User: The target is the bacterial UPF0235 protein A2V86_14375.

Target sequence: MENIILKVYLQPRSSKNEIVGPYRDGIKVKVTAPPVDEKANEALIRFLSKELGIPPSQVEIIKGQRSREKTLSISGIKNLVDLPNSSKCLDFKGKIH

Starting nanobody: EVQLVESGGGVVQPGGSLRLSCAASGFTLSDYIMYWYRQAAGIERELIAYIFYNGRTDYVDSVKGRFTISRDNSENTMYLQMNSLRAEDTGLYYCAREDDNIDSWIYRVGEGDHWGQGTLVTVSS

Predicted starting complex, target first:
Amino acid sequence: MENIILKVYLQPRSSKNEIVGPYRDGIKVKVTAPPVDEKANEALIRFLSKELGIPPSQVEIIKGQRSREKTLSISGIKNLVDLPNSSKCLDFKGKIH
Amino acid sequence: EVQLVESGGGVVQPGGSLRLSCAASGFTLSDYIMYWYRQAAGIERELIAYIFYNGRTDYVDSVKGRFTISRDNSENTMYLQMNSLRAEDTGLYYCAREDDNIDSWIYRVGEGDHWGQGTLVTVSS
């Protein structure tokens, strides 16, 4: 029963996939996919799972399926330091729990 | 004003069932991750179940398969169906709402900021 909540502001149709940094009460993430809900959502999940070093099945959008403002859960991880790439990926711009 | 009121506790035999209710007011229940906790005498309060915004649920191993969390958004009420009750399930049961004042974009599930008064469940023969 280990879940981590991540607040994301998604910006589709960008020049590259990128975790930009803190934005409002979350982080801004850019993806190259078009702003069609399913394509942008799939790109976000694929990109974040790769950056975190976890299977895409462990990343789920639990709120905001049709919104740029999304809440994600990351399952199966007890602590952020246990994520394969967490310190390098989530410590950019100095933002760590 | 945010309020949570638990009800449905009582005395039941081992193997029995109870259904707890958590009536919410001052907020829309489905806009928050909602929690069930329990506290036995002399023990720290334990998170036992939660329900996400989208209705997905999770449970600690000790109650998985016996307890079921649900909600009725039209009644703004969350429930905990407890089946196959055991003596070790005895305790004070609380519902709680996720803390929306967390100043972080990444956090662990399980920190509530509003609590009910609790409802007592006693499982004894």
């Amino acid at each position: 029963m280990e879940n981590i909540i991540l607040k994301v502001y998604l910006q589709p149709r960008s020049s590259k996939n990128e975790i930009v940094g803190p934005y409002r009460d979350g982080i801004k993430v850019k993806v190259t996919a078009p702003p069609v809900d399913e394509k942008a959502n799939e790109a976000l999940i694929r990109f974040l799972s790769k950056e975190l070093g976890i299977p895409p099945s462990q990343v789920e959008i639990i709120k905001g399926q049709r919104s740029r403002e999304k809440t994600l859960s990351i399952s199966g991880i007890k602590n952020l330091v246990d994520l394969p790439n967490s310190s390098k990926c989530l410590d950019f711009k100095g933002k760590i729990h | 004003e945010v309020q949570l009121v638990e009800s449905g506790g009582g005395v039941v035999q081992p193997g029995g069932s109870l259904r707890l209710s958590c009536a919410a007011s001052g907020f829309t229940l489905s806009d928050y991750i909602m929690y069930w906790y329990r506290q036995a005498a002399g023990i720290e309060r334990e998170l036992i179940a939660y329900i996400f915004y989208n209705g997905r649920t999770d449970y600690v191993d000790s109650v998985k398969g016996r307890f079921t969390i649900s909600r009725d958004n039209s009644e703004n009420t969350m429930y905990l169906q407890m089946n196959s009750l055991r003596a070790e399930d005895t305790g004070l049961y609380y519902c709680a709402r996720e803390d929306d004042n967390i100043d972080s974009w990444i956090y662990r599930v399980g920190e509530g900021d509003h609590w009910g008064q609790g409802t007592l469940v006693t499982v004894s023969s």

Model: Every structure and binding outcome here is computed, not measured.

User: Numbering each chain sequentially, what do F52H and Y107M do to the nanobody?

Model: Phe52 in CDR2 touches target Asn3, Ile62 and Ser73. Tyr107 in CDR3 touches target Ile5 and Lys7, sharing a backbone hydrogen bond with Ile5. The mutant is predicted to bind far worse, so the start remains the template. No reliable pose emerges, but both original rings may supply important packing.

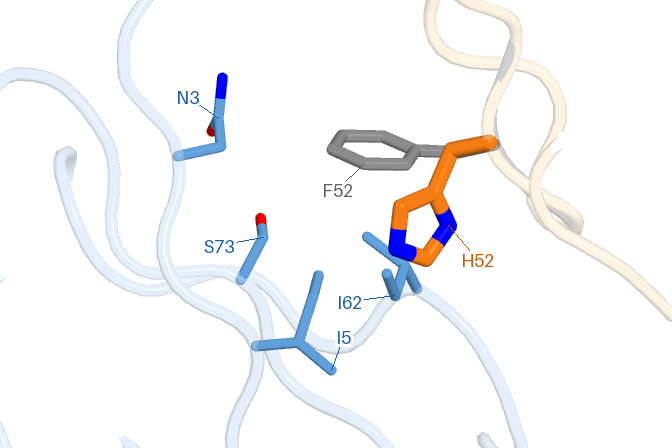
F52H beside target Asn3, Ile62 and Ser73, with the old side chain gray, the new orange and target residues blue. Each close-up shows one of several predicted models, with close polar atoms joined by dashes; the discussion ignores those that don't recur across predictions.

User: What about Y59W, I106F and Y107Q?

Model: Tyr59 grazes target Met1, Ile106 meets target Ile4, Leu6, Leu80 and Leu90, and Tyr107 lies against target Ile5. The modelled interaction gets much weaker, with no dependable pose to show why.

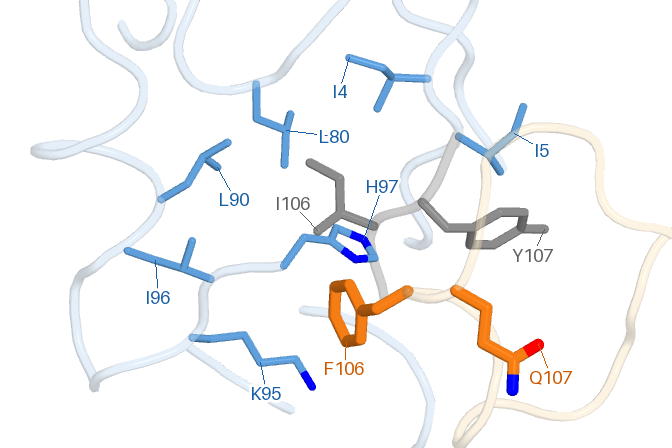
I106F and Y107Q near target Ile4, Ile5 and Leu80.

User: And I106W with G112P?

Model: Ile106 occupies that hydrophobic patch, while Gly112 has no lasting target contact. The pair is predicted to bind far better and becomes the template. Trp106 rests against target Ile4, Asn79 and Leu80, and binder Trp105 also reaches Leu80. The broad indole may cover the patch better. Pro112 makes no steady contact but could stiffen the loop, so neither earns sole credit.

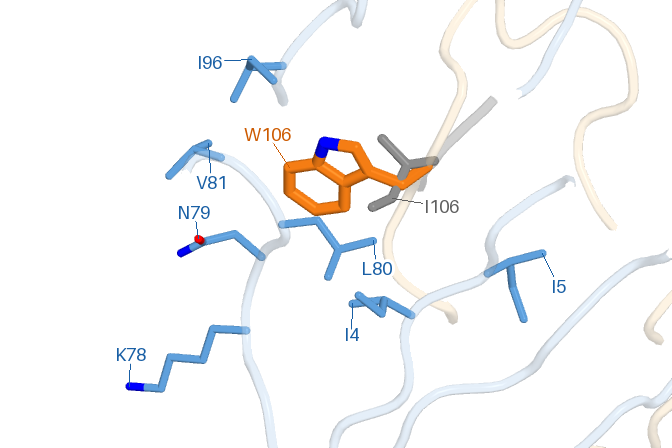
I106W with target Ile4, Asn79 and Leu80.

User: What happens with W105I, W106I and V109L?

Model: Trp105 spans target Leu6, Gly26, Ile27, Leu80, Leu83, Phe92 and Gly94. Trp106 covers target Ile4, Asn79 and Leu80, and Val109 meets target Asn3 and Ile5. These substitutions are predicted to be highly deleterious. The pose is uncertain, but removing both indoles probably sacrifices much hydrophobic contact.

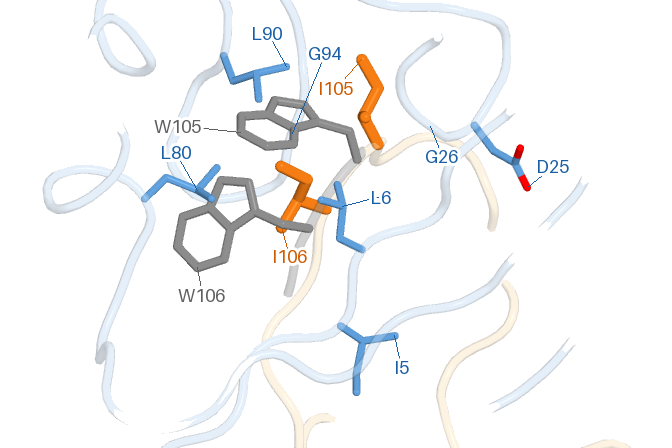
W105I and W106I near target Leu6, Gly26 and Leu80.

User: How do I33L, Y50F and S104A fare?

Model: Ile33 in CDR1 touches target Ile5, Tyr50 contacts target Met1 and hydrogen-bonds to Asn3, and Ser104 skims the target's Asp25 and C-terminal tail. The mutant is predicted to bind worse. Leu33 and Phe50 keep their packing, and Ala104 stays peripheral. The lost hydroxyl bond to target Asn3 may be responsible, though binder Tyr53 also leaves target Thr71.

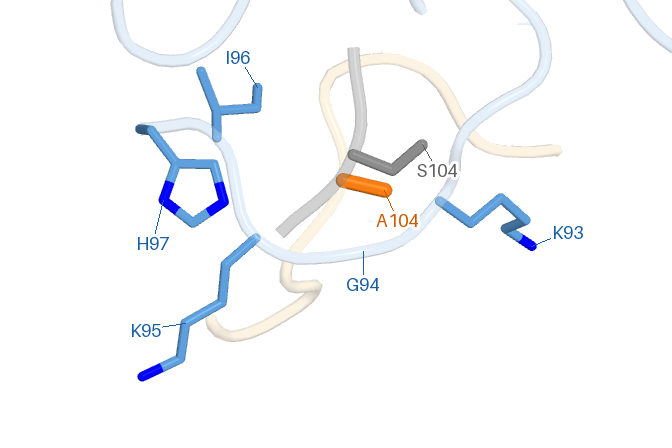
S104A beside target Gly94, Lys95 and Ile96.

User: What of Y53F and S104I?

Model: Tyr53 lies on target Ile62, Lys63 and Thr71, while Ser104 brushes the target's tail. The pair is expected to hurt badly. No trustworthy pose results, so the missing hydroxyls and extra bulk at 104 are only possible causes.

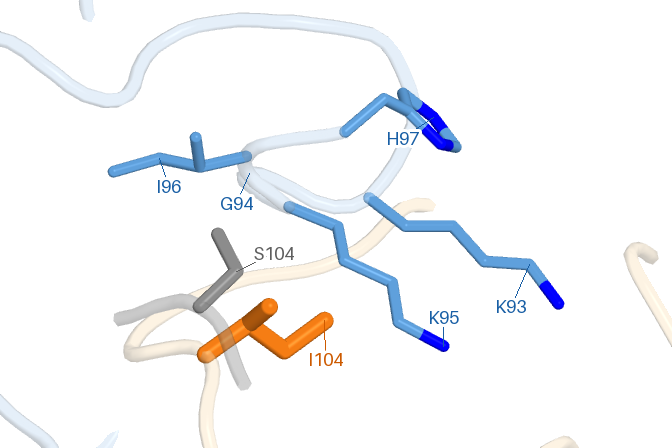
S104I beside target Lys95, Ile96 and His97.

User: Suppose the substitutions are D103E, W106S and Y107F?

Model: Asp103 forms a salt bridge with target Lys95, Trp106 covers target Ile4 and Leu80, and Tyr107 pairs with target Ile5. Predicted binding is far worse. The complex is unresolved, but small, polar serine seems a poor replacement for tryptophan on a hydrophobic patch.

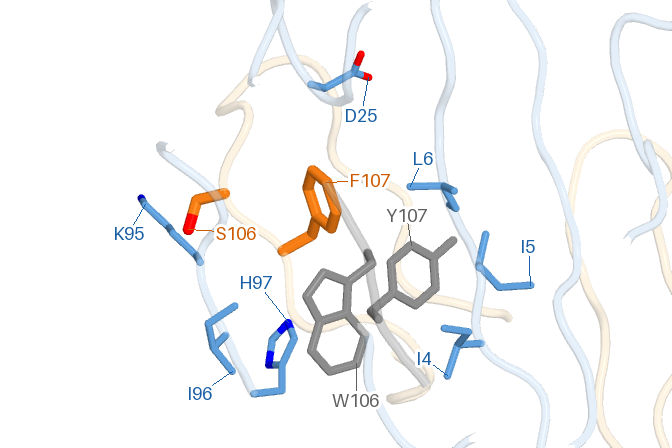
W106S and Y107F near target Ile4, Ile5 and Leu6.

User: And N54T with Y59F?

Model: Asn54 hydrogen-bonds to target Glu60 and touches Ile62, while Tyr59 only grazes target Met1. This is predicted to be very harmful. The new contacts are uncertain, though the shorter, branched threonine may fail to reproduce the amide's bond.

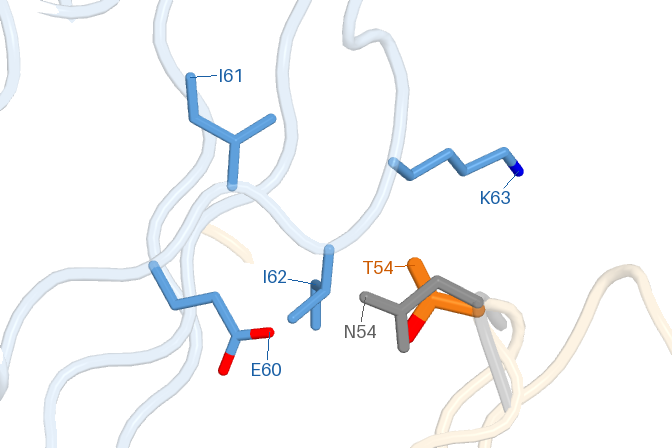
N54T beside target Glu60 and Ile62.

User: What do Y53F, Y59R and Y107F do?

Model: The three tyrosines respectively contact the target's Ile62 patch, brush its Met1 and pair with its Ile5. The modelled interaction gets much weaker. All three replacements keep those contacts, and binder Trp106 adds target Leu6, so the contacts do not explain the loss.

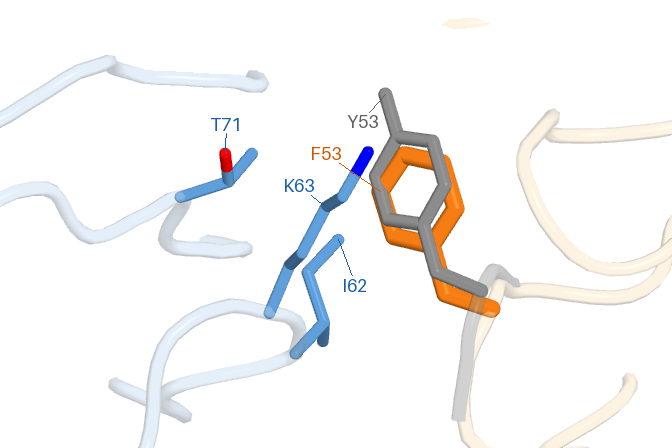
Y53F with target Ile62, Lys63 and Thr71.

User: How about N54V, Y107F and R108K?

Model: Asn54 hydrogen-bonds to target Glu60, Tyr107 to the backbone of target Ile5, and Arg108 to that of target Lys78. The mutant is predicted to bind far worse and has no reliable pose. Valine's side chain cannot hydrogen-bond, which may contribute.

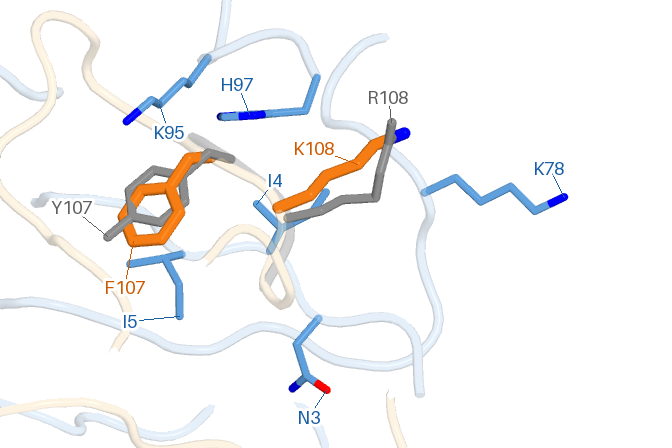
R108K and Y107F near target Ile5 and Lys78.

User: What follows from D103Y, W105V and E111S?

Model: Asp103 bridges to target Lys95, Trp105 covers the target's Leu6 patch and bonds to its Lys7 backbone, and Glu111 has no steady partner. The combination is expected to hurt. Tyr103 touches target Lys95 without the salt bridge, and Val105 retains only target Gly26 and Phe92. Reduced hydrophobic packing is a likely cause.

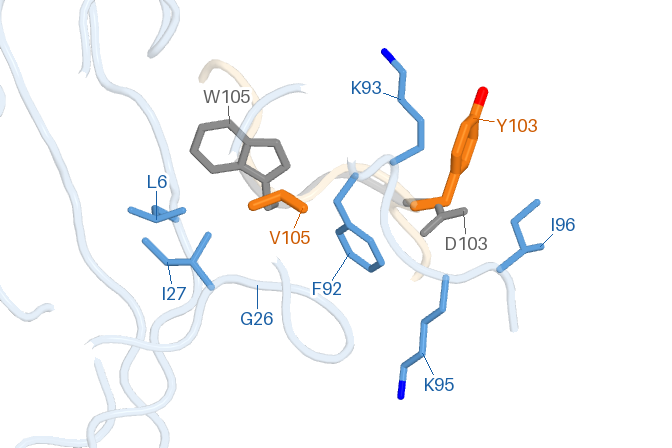
W105V and D103Y with target Gly26, Phe92 and Lys95.

User: And D103K, Y107I and R108L?

Model: The original residues engage target Lys95, Ile5 and Lys78, respectively. The set is predicted to be strongly deleterious. Without a dependable pose, repulsion from target Lys95 and loss of the ring at binder position 107 are only guesses.

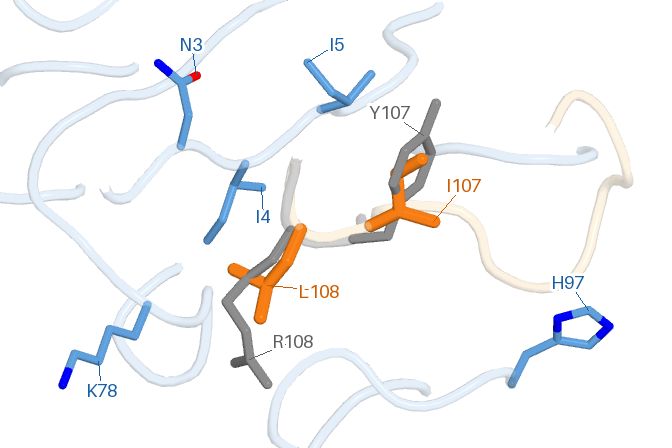
Y107I and R108L near target Ile4, Ile5 and Lys78.

User: What about Y59L with W105I?

Model: Tyr59 skims target Met1, while Trp105 reaches target residues including Leu6, Ile27 and Phe92. The mutant is predicted to bind far worse. Leu59 stays marginal, and Ile105 keeps only target Gly26. Like valine, isoleucine seems too small to span this surface.

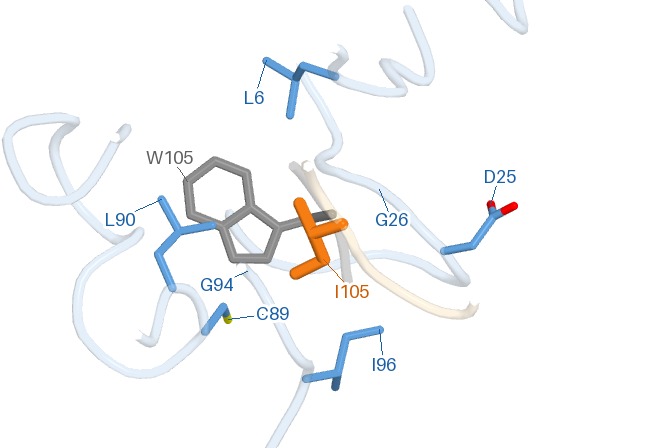
W105I beside target Leu6 and Gly26.

User: How do D103S, R108P and V109I fare?

Model: Asp103 bridges to target Lys95, Arg108 bonds to target Lys78, and Val109 touches target Asn3 and Ile5, pairing with the Asn3 backbone. The modelled interaction gets stronger, and this mutant becomes the template. Ser103 and Pro108 give up their predecessors' bonds, while Ile109 keeps valine's contacts. New hydrogen bonds join binder Tyr50 to the target's Met1 backbone and the binder's Ile102 backbone to target Lys7. Proline may preorganize the loop and isoleucine may pack more fully, but their effects cannot be separated.

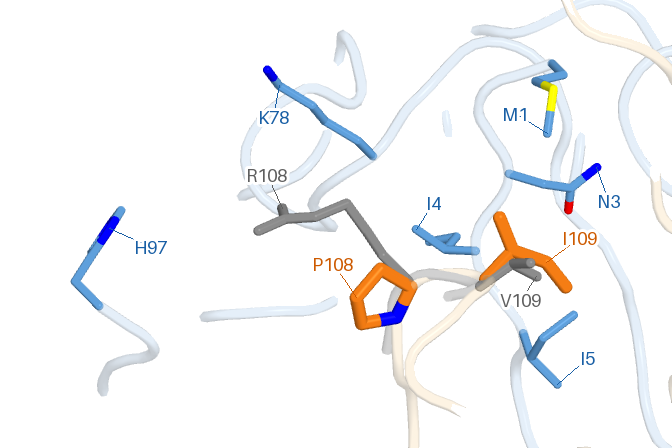
V109I and R108P with target Asn3, Ile5 and Lys78.

User: What do S103F, Y107P and P108M do?

Model: Ser103 brushes target Asp25, Tyr107 pairs with target Ile5, and Pro108 grazes target Asn3, Ile4 and Lys78. The substitutions are expected to hurt greatly. No clear pose emerges, but proline lacks a backbone NH and could disrupt the pairing at 107.

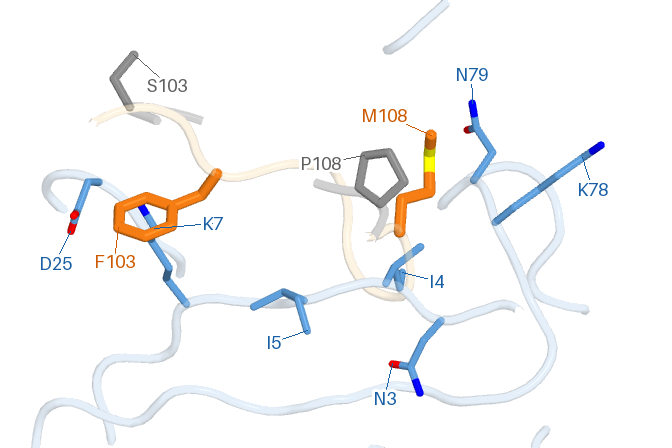
S103F and P108M near target Ile4, Asp25 and Lys78.

User: And I33Y, F52R and R56Y?

Model: Ile33 touches target Ile5, and Phe52 meets target Ile5, Ile62 and Ser73. Arg56 forms a salt bridge with target Glu60 and a hydrogen bond with Ser73. Predicted binding is much weaker, with no reliable pose. Placing a charge against hydrophobic residues while removing one from a salt bridge could explain it.

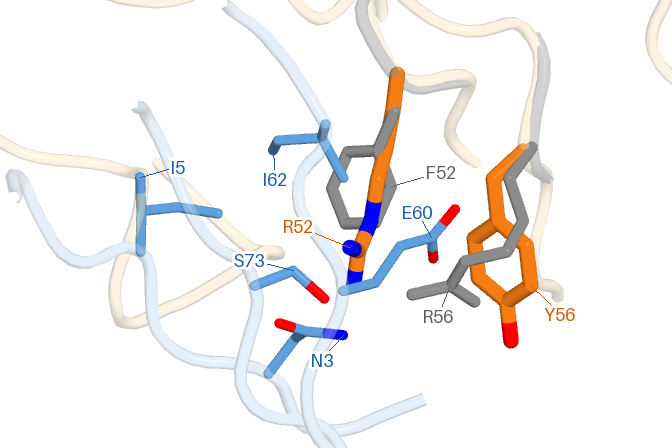
F52R and R56Y near target Glu60, Ile62 and Ser73.

User: What of Y53E, R56N and Y107F?

Model: Tyr53 rests on target Ile62 and Lys63, Arg56 pairs with target Glu60, and Tyr107 with target Ile5. This is predicted to be very harmful. The geometry is uncertain, but a more negative CDR2 may suit the target's Glu60 poorly.

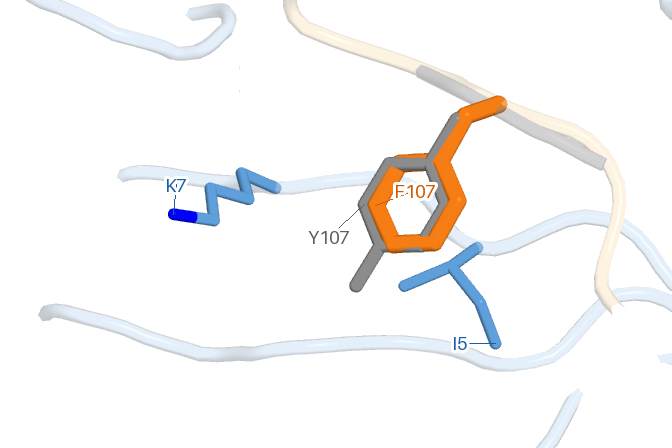
Y107F with target Ile5 and Lys7.

User: How about I102Y and W106F?

Model: Ile102 bonds through its backbone to target Lys7, and Trp106 covers target Ile4, Asn79 and Leu80. The mutant is predicted to bind far worse. Tyr102 loses that bond and merely brushes target Ile96, while Phe106 trades target Asn79 for Leu6. The bonds from binder Tyr50 to target Met1 and binder Arg56 to target Ser73 also vanish, suggesting that the whole interface shifts.

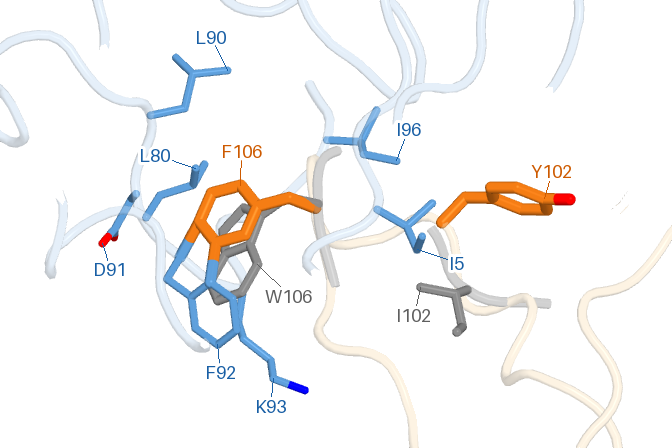
W106F and I102Y near target Leu80, Phe92 and Ile96.

User: And W106T with I109L?

Model: Trp106 sits on the target's Ile4 and Leu80 patch, and Ile109 lies along target Asn3 and Ile5. The modelled interaction gets far weaker. The pose is unresolved, but threonine probably covers too little surface, and leucine lacks the beta branching that may favor strand pairing at 109.

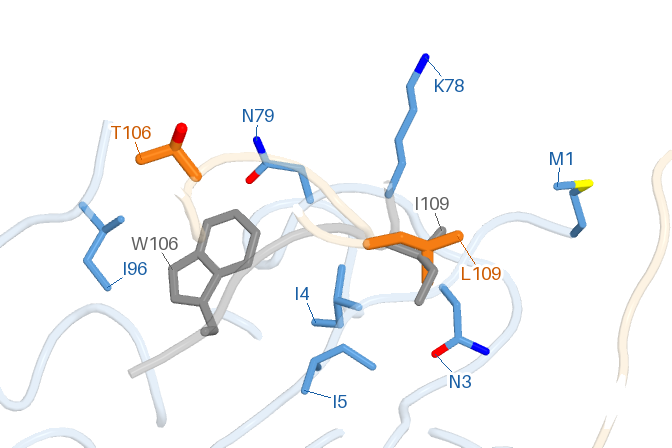
W106T and I109L near target Asn3, Ile4 and Ile5.

User: Which design is best overall?

Model: The template carrying D103S, I106W, R108P, V109I and G112P, which is predicted to bind far better than the start.

Its sequence: EVQLVESGGGVVQPGGSLRLSCAASGFTLSDYIMYWYRQAAGIERELIAYIFYNGRTDYVDSVKGRFTISRDNSENTMYLQMNSLRAEDTGLYYCAREDDNISSWWYPIGEPDHWGQGTLVTVSS

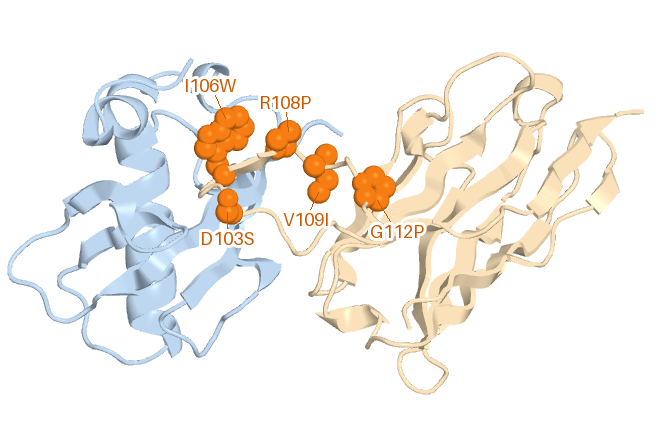
The whole final complex, with the target pale blue, the binder pale orange and side chains that differ from the start as orange spheres.

User: What does this target want from a binder?

Model: The predictions favor a CDR3 that runs along the target's first strand, with binder positions 105, 107 and 109 making backbone bonds to target Lys7, Ile5 and Asn3. They favor tryptophans at 105 and 106 over the hydrophobic surface around target Ile4, Leu6 and Leu80, tyrosine at 107, and a beta-branched hydrophobic residue at 109. Proline is accommodated at 108 and 112, and the charges at 103 and 108 appear dispensable.

Elsewhere, they favor binder Ile33 against target Ile5, the hydroxyl of binder Tyr50 near target Met1 and Asn3, binder Phe52 and Tyr53 over target Ile62, and binder Asn54 and Arg56 as polar partners for target Glu60.

Since no substitution appears alone, each preference is an inference. The predictions argue against shrinking either tryptophan, replacing Tyr107, or removing CDR2's rings and hydrogen-bonding groups, even through swaps as mild as tyrosine to phenylalanine.